User: How can a small helical binder satisfy a site that mixes exposed tyrosines and nonpolar patches with lysine, arginine and histidine? The target is a YbgA family protein from Oceanospirillales, possibly a single domain of it.

Target: MADIYTSYHALLQHHSRQKYRLMAHHYEGYRELGRYLAQAHDQPLDNVVQHYRERFEYHMAFPATRKSHTNVLQHIFGYLKREIDSASKRDILASIEAYRLGQTSLDVPLTLLDRYIQRFGSDYIRQQSYLNPGLHESDTRSHT

Starting 64-residue minibinder: MSERERLRREIEQVQRRVERLEEEYDAYKAGPNQNSDTYARIDAADEELFRLYMRLYALRRALR

A model of the two together, with the target as the first chain:
């Protein structure tokens, strides 16, 4: 997918949308790549894109777990905490807890969170690739 | 003061903010995750760090 890497601006936008995917897999990668991009001013774009891809794939190769996904869901819930009523907060937290305990698949709390984020979330959190269920195909399909 | 001197000074200012914020982030991450307020601080620090990293790139590119 070369289209998302056609400019430095496009690469920066792509990186900002990968925060919670990287948090689930290997969170150090989010800061590593952010620092790298801040220091890439003297490099040809093709080299920056190649390095970014290689390091992104390296970090994404660390497995996400039920525990790391639970952590991410709790972070994302924080964007809603002051925006929604107590009953909705309790529903979301109960859904996250059910996932943590192995009672449901990731899709359950993720779909619930995404519904609230689309309505009440900022543009930043709405654009997170983590909220796209297709990007968790291996994780969500393991629960069929 | 020259444009290059202004850019260097601004880079230094932004770099100091980055360093301070990275120290705060590392402290939040290393501490026990006690509640959603800790998560909010981590997330706010990440959002600010991203903005500062983008600013550093733009400034350093302008200095080239």
């Amino acid at each position: 997918m070369a289209d998302i890497y056609t400019s430095y601006h496009a690469l920066l936008q792509h990186h900002s949308r990968q925060k919670y995917r990287l948090m689930a897999h290997h969170y150090e990668g989010y800061r590593e790549l952010g620092r790298y991009l801040a220091q890439a001013h003297d490099q040809p774009l093709d080299n920056v894109v190649q390095h970014y891809r290689e390091r992104f794939e390296y970090h994404m190769a660390f497995p996400a777990t039920r525990k790391s996904h639970t952590n991410v869901l709790q972070h994302i819930f924080g964007y809603l905490k002051r925006e929604i009523d107590s009953a909705s907060k309790r529903d979301i937290l109960a859904s996250i807890e059910a996932y943590r305990l192995g009672q449901t698949s990731l899709d359950v709390p993720l779909t619930l969170l995404d519904r609230y984020i689309q309505r009440f979330g900022s543009d930043y959190i709405r654009q997170q690739s983590y909220l796209n269920p297709g990007l968790h195909e291996s994780d969500t399909r393991s629960h069929t | 003061m020259s444009e290059r001197e202004r850019l260097r000074r601004e880079i230094e200012q932004v770099q100091r903010r980055v360093e301070r914020l990275e120290e705060e982030y590392d402290a939040y991450k290393a501490g026990p995750n006690q509640n959603s307020d800790t998560y909010a601080r981590i997330d706010a620090a990440d959002e600010e760090l991203f903005r500062l990293y983008m600013r550093l790139y733009a400034l350093r590119r302008a200095l080239r």

Model: It has to cover the nonpolar surface while giving polar groups partners to replace the water they lose. Here the binder's second helix makes most of the contacts, with help from the first. Every structure and outcome I describe reflects a computed view of the interface rather than a laboratory measurement. Each trial is compared with the incumbent, the best design so far.

User: What does the binder substitution Phe50Val do?

Model: It underperforms the starting design in silico. Phe50, on the second helix, rests against target Leu12 and Ser16. Valine reaches both, but probably covers them less fully and is less suited to a helix.

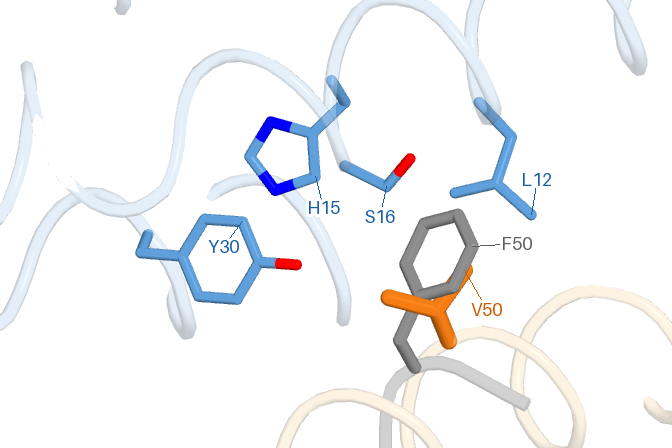
Phe50Val near target Leu12 and Ser16, with the old side chain gray, the new one orange and target residues blue. Here and below, any dashes link polar atoms that lie close in one sampled model; a bond that most other predictions lack is treated as absent in the text.

User: And Asp43Gln with Glu47Met?

Model: That pair underperforms badly in silico. Binder Asp43 forms a salt bridge with target Lys19 and hydrogen bonds to target Tyr20 and His75, while binder Glu47 hydrogen bonds to target Tyr79. The variant cannot be placed reliably, so disruption of this polar network is only an inference.

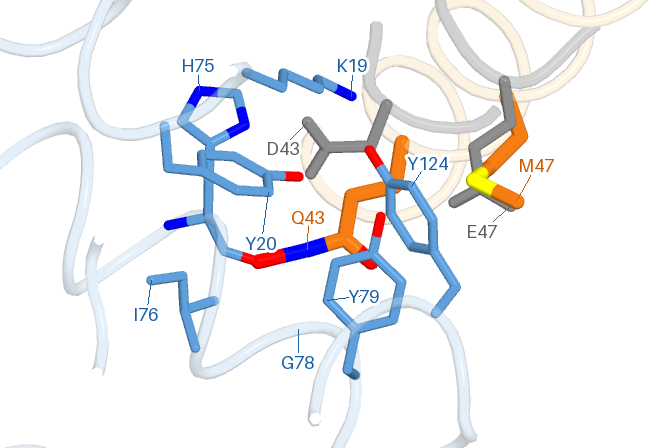
Asp43Gln and Glu47Met among target Lys19, Tyr20, His75 and Tyr79.

User: What about Arg51Ala with Tyr53Trp?

Model: This design outperforms the start in silico and becomes the incumbent. Binder position 51 has no consistent target contact either way. Tyr53 lies against target Gly34, Arg35 and Ala38; tryptophan trades Arg35 for target Tyr30 and Arg31, and binder Tyr57 gains target Leu12. A broader ring plausibly suits the space over a glycine, though neither substitution is tested alone.

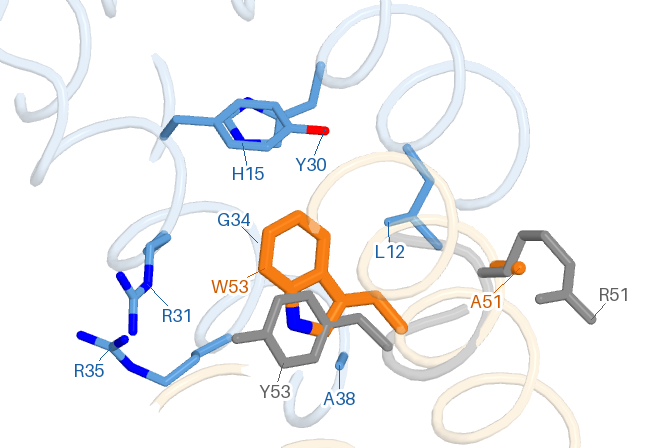
Tyr53Trp and Arg51Ala, with target Tyr30, Arg31, Gly34 and Ala38.

User: How do Tyr39Phe and Ile42Val fare together?

Model: They roughly match the incumbent in silico and are not kept. Either ring at binder position 39 meets target Gln74 and His75, and valine preserves isoleucine's contact with that histidine. The lost hydroxyl and carbon appear dispensable.

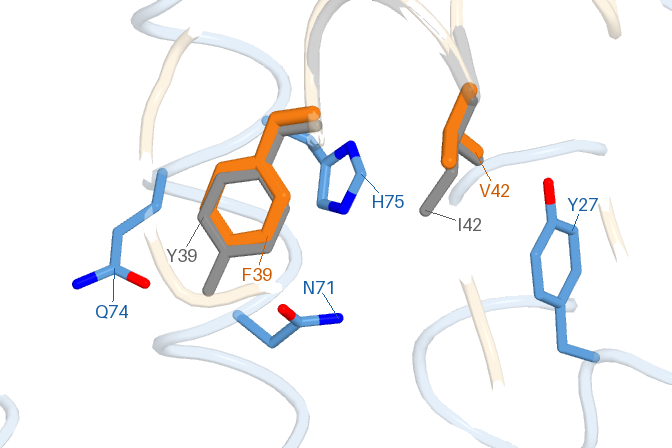
Tyr39Phe and Ile42Val beside target Gln74 and His75.

User: What happens with Asp43Tyr and Trp53Phe?

Model: In silico, the variant underperforms by a wide margin. It has no trustworthy modelled arrangement from which to read contacts. Tyrosine may crowd the polar site around target Lys19 and His75, and phenylalanine offers less surface than tryptophan, but their effects cannot be separated.

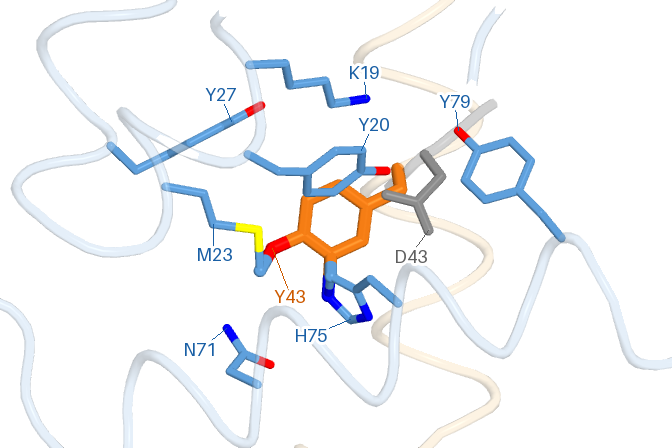
Asp43Tyr near target Lys19, Tyr20 and His75.

User: And Glu47Asp with Tyr57Ile?

Model: The trial comes out about level in silico, so the incumbent stays. The shorter acid only grazes target Tyr79 and Tyr124, losing the hydrogen bond. Isoleucine keeps target Tyr8 and Leu12 and exchanges His41 for Leu37 and Ala38, while binder Trp53 gains target Leu12. New nonpolar packing might offset a polar loss, or both substitutions might matter little.

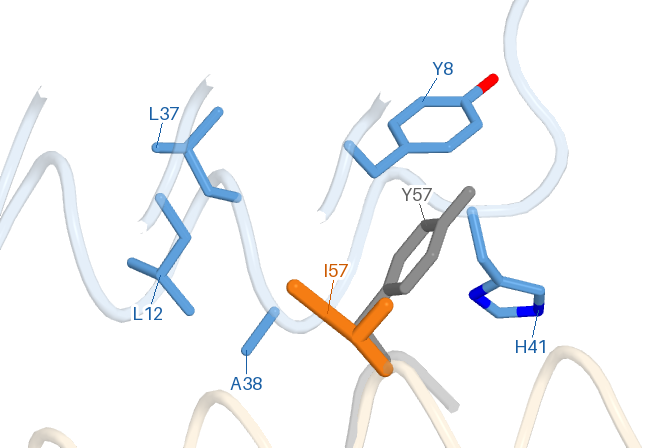
Tyr57Ile among target Tyr8, Leu12, Leu37, Ala38 and His41.

User: What comes of Trp53Tyr with Arg60Tyr?

Model: It heavily underperforms in silico. Binder position 53 reverts to its original contacts, giving up target Tyr30 and Arg31. Tyr60 still touches target His41 but lacks arginine's hydrogen bond to the target Ala38 backbone and its contact with Gln39. Packing of binder Glu22 against target Arg31, and binder Phe50 against target Gln13, also disappears. Either substitution could be responsible.

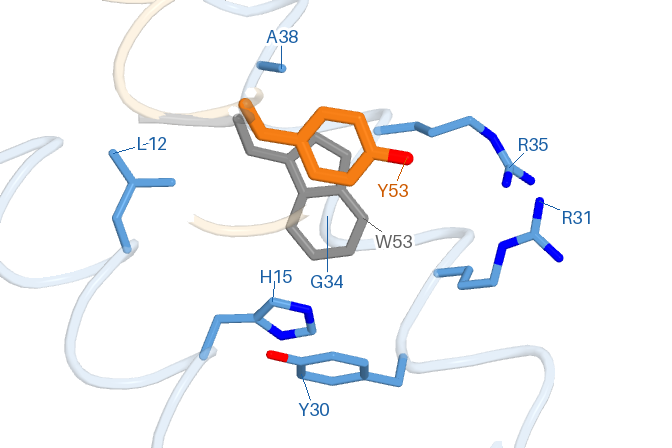
Trp53Tyr beside target Tyr30, Arg31, Gly34 and Ala38.

User: How about Glu22Gln with Arg61Lys?

Model: This pair greatly underperforms the incumbent in silico. Glu22, on the binder's first helix, lies against target Arg31 and forms a salt bridge with Arg35; neutral glutamine hardly reaches either. Binder position 61 only brushes target His41 before and after, and binder Tyr57 loses target Leu12. The missing charge pair is a plausible cause, though it is not isolated.

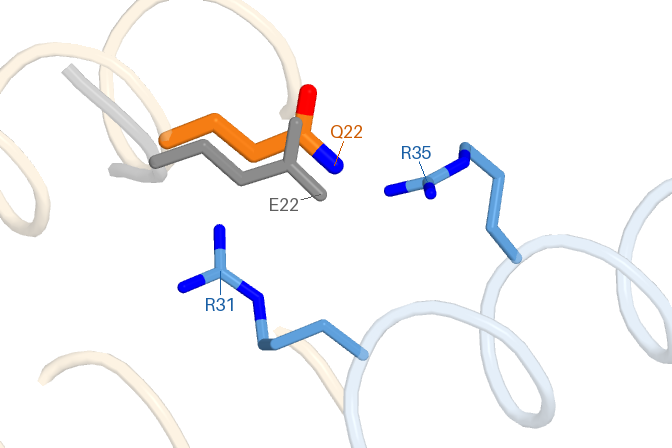
Glu22Gln near target Arg31 and Arg35.

User: What does Asp26Glu do?

Model: It performs about the same in silico and is not adopted. Binder Asp26 forms a salt bridge with target Arg31, whereas the longer glutamate finds no lasting partner, and binder Glu22 stops packing against that arginine. The contacts do not explain why these losses are tolerated.

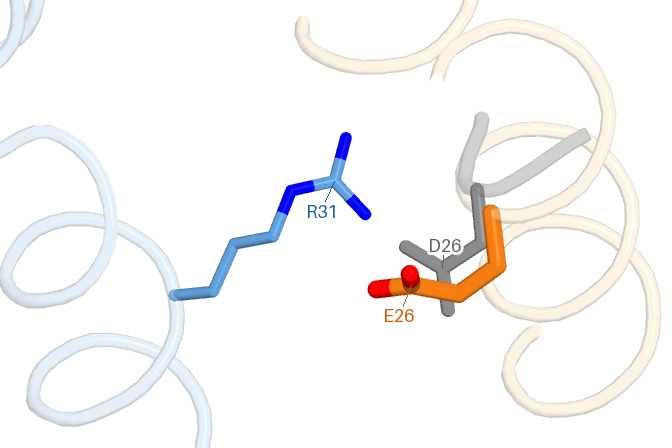
Asp26Glu beside target Arg31.

User: And Asp43Asn?

Model: The result is a near tie in silico, leaving the incumbent in place. Asparagine gives up the salt bridge to target Lys19, keeps the hydrogen bonds to target Tyr20 and His75, and also bonds to the His75 backbone. Compact hydrogen bonding may therefore matter more here than charge.

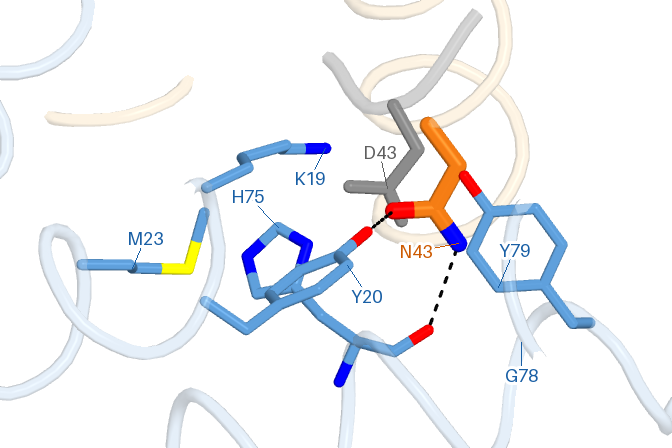
Asp43Asn among target Lys19, Tyr20, His75 and Tyr79.

User: What about Tyr39Phe alone?

Model: It is roughly on par in silico and is not carried forward. Phenylalanine sits against target Gln74 and His75 just as tyrosine does, which suggests that the ring suffices without its hydroxyl.

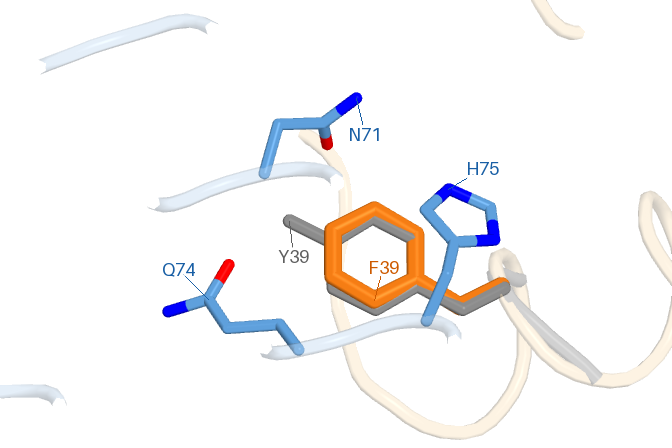
Tyr39Phe near target Asn71, Gln74 and His75.

User: How do Asp46Glu and Glu47Ile do?

Model: Together they underperform severely in silico. Binder Glu46 retains aspartate's salt bridge to target Lys19 and hydrogen bond to Tyr27, though its packing shifts from target Tyr30 to Tyr27. Ile47 touches target Tyr124 but cannot hydrogen bond to Tyr79. Binder Asp43 also loses its packing with target Tyr79, and binder Phe50 with target Gln13. A longer acid, a nonpolar neighbour or both may unsettle this polar cluster.

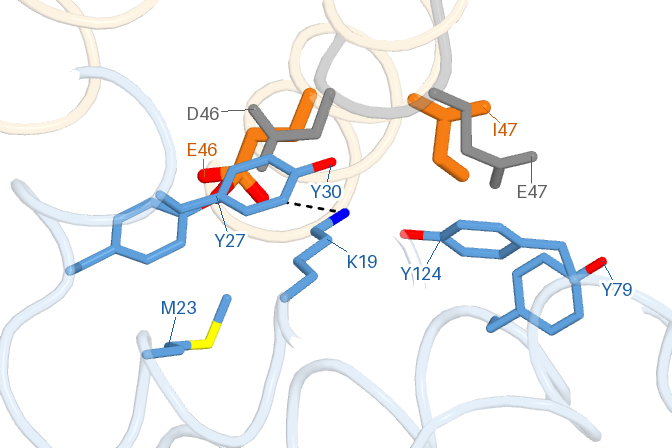
Asp46Glu and Glu47Ile with target Lys19, Tyr27, Tyr79 and Tyr124.

User: What is the outcome for Arg60Thr?

Model: Threonine underperforms arginine in silico. It touches and hydrogen bonds to target His41, but gives up target Gln39 and the bond to the Ala38 backbone. Arginine's long reach to that carbonyl seems more valuable than the replacement bond.

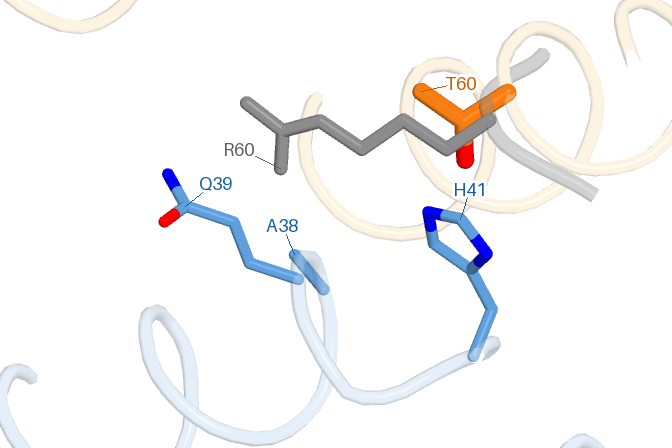
Arg60Thr beside target Ala38, Gln39 and His41.

User: And Tyr25His?

Model: It outperforms the incumbent in silico and replaces it. On the binder's first helix, Tyr25 leans against target Tyr27 and Arg31. Histidine stays against Tyr27 and hydrogen bonds to both, so a smaller ring with polar nitrogens may better suit these neighbours.

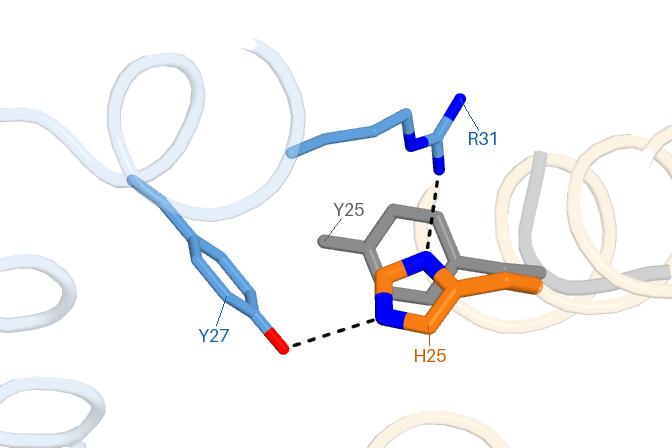
Tyr25His near target Tyr27 and Arg31.

User: What about Asp43Asn with Arg61Tyr?

Model: In silico the pair outperforms the incumbent, and both substitutions are kept. Asn43 again exchanges the target Lys19 salt bridge for a bond to the target His75 backbone. Tyr61 settles against target His41, which arginine scarcely reaches, and binder Tyr57 gains target Ala40. Meanwhile, binder His25 loses its bond to target Arg31, and binder Asp46 loses its bond to target Tyr27 and its packing with Tyr30. Since Asp43Asn alone is neutral on the earlier incumbent, the new ring contact may explain the gain, but a joint effect remains possible.

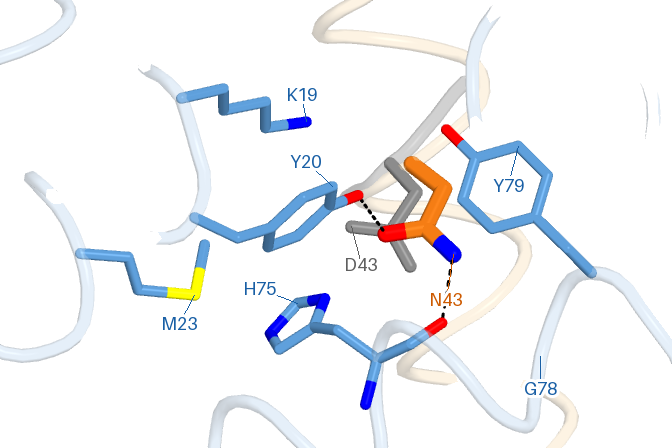
Asp43Asn with target Lys19, Tyr20, His75 and Tyr79.

User: How does Tyr57Gly with Ala58Glu fare?

Model: It underperforms sharply in silico. Binder Tyr57 covers target Tyr8, Ala40 and His41, whereas glycine merely skims Ala38 and His41. Binder position 58 makes no stable contact either way. Target Tyr27 regains its bond to binder Asp46 but loses contact with binder Lys29. Glycine probably leaves a gap and loosens the helix, although Glu58 may contribute too.

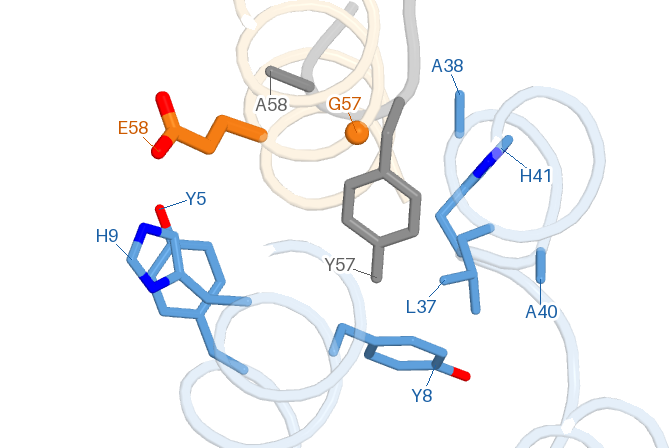
Tyr57Gly and Ala58Glu near target Tyr8, Ala38, Ala40 and His41.

User: Which design is best overall, and what does this target want?

Model: The best carries Tyr25His, Asp43Asn, Arg51Ala, Tyr53Trp and Arg61Tyr. It far outperforms the start in silico, with a confidently predicted interface.

Final sequence: MSERERLRREIEQVQRRVERLEEEHDAYKAGPNQNSDTYARINAADEELFALWMRLYALRYALR

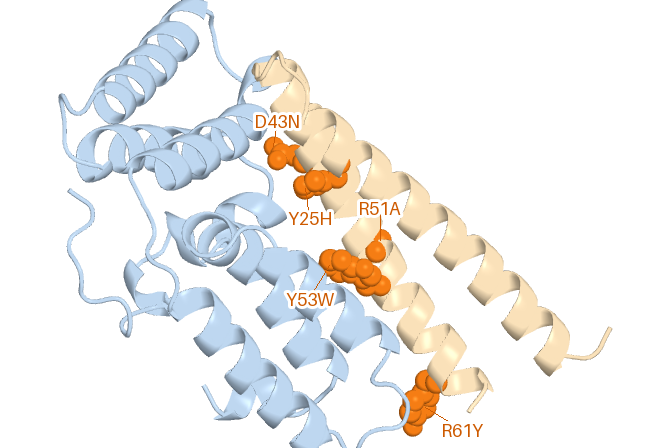
The final complex, with the target pale blue, the binder pale orange and side chains that differ from the start as orange spheres.

The predictions favor large side chains along the binder's second helix: phenylalanine at 50 against target Leu12, tryptophan at 53 over target Gly34, tyrosine or possibly isoleucine at 57 by target Tyr8, and tyrosine at 61 against target His41. Support for the last three comes from paired substitutions. Arginine at 60 supplies the reach to the target Ala38 backbone.

Facing target Lys19, Tyr20, His75 and Tyr79, they favor a polar set on the binder: aspartate or asparagine at 43, aspartate at 46 and an acid at 47. On the first helix, they favor histidine at 25 and probably glutamate at 22, opposite the target's arginines. Binder positions 26, 39 and 42 tolerate the conservative substitutions tried.

The predictions argue against shrinking positions 50 or 60. With the caution due to paired trials, they also discourage glycine at 57, longer side chains at 43, nonpolar ones at 47 and removing the charge at 22.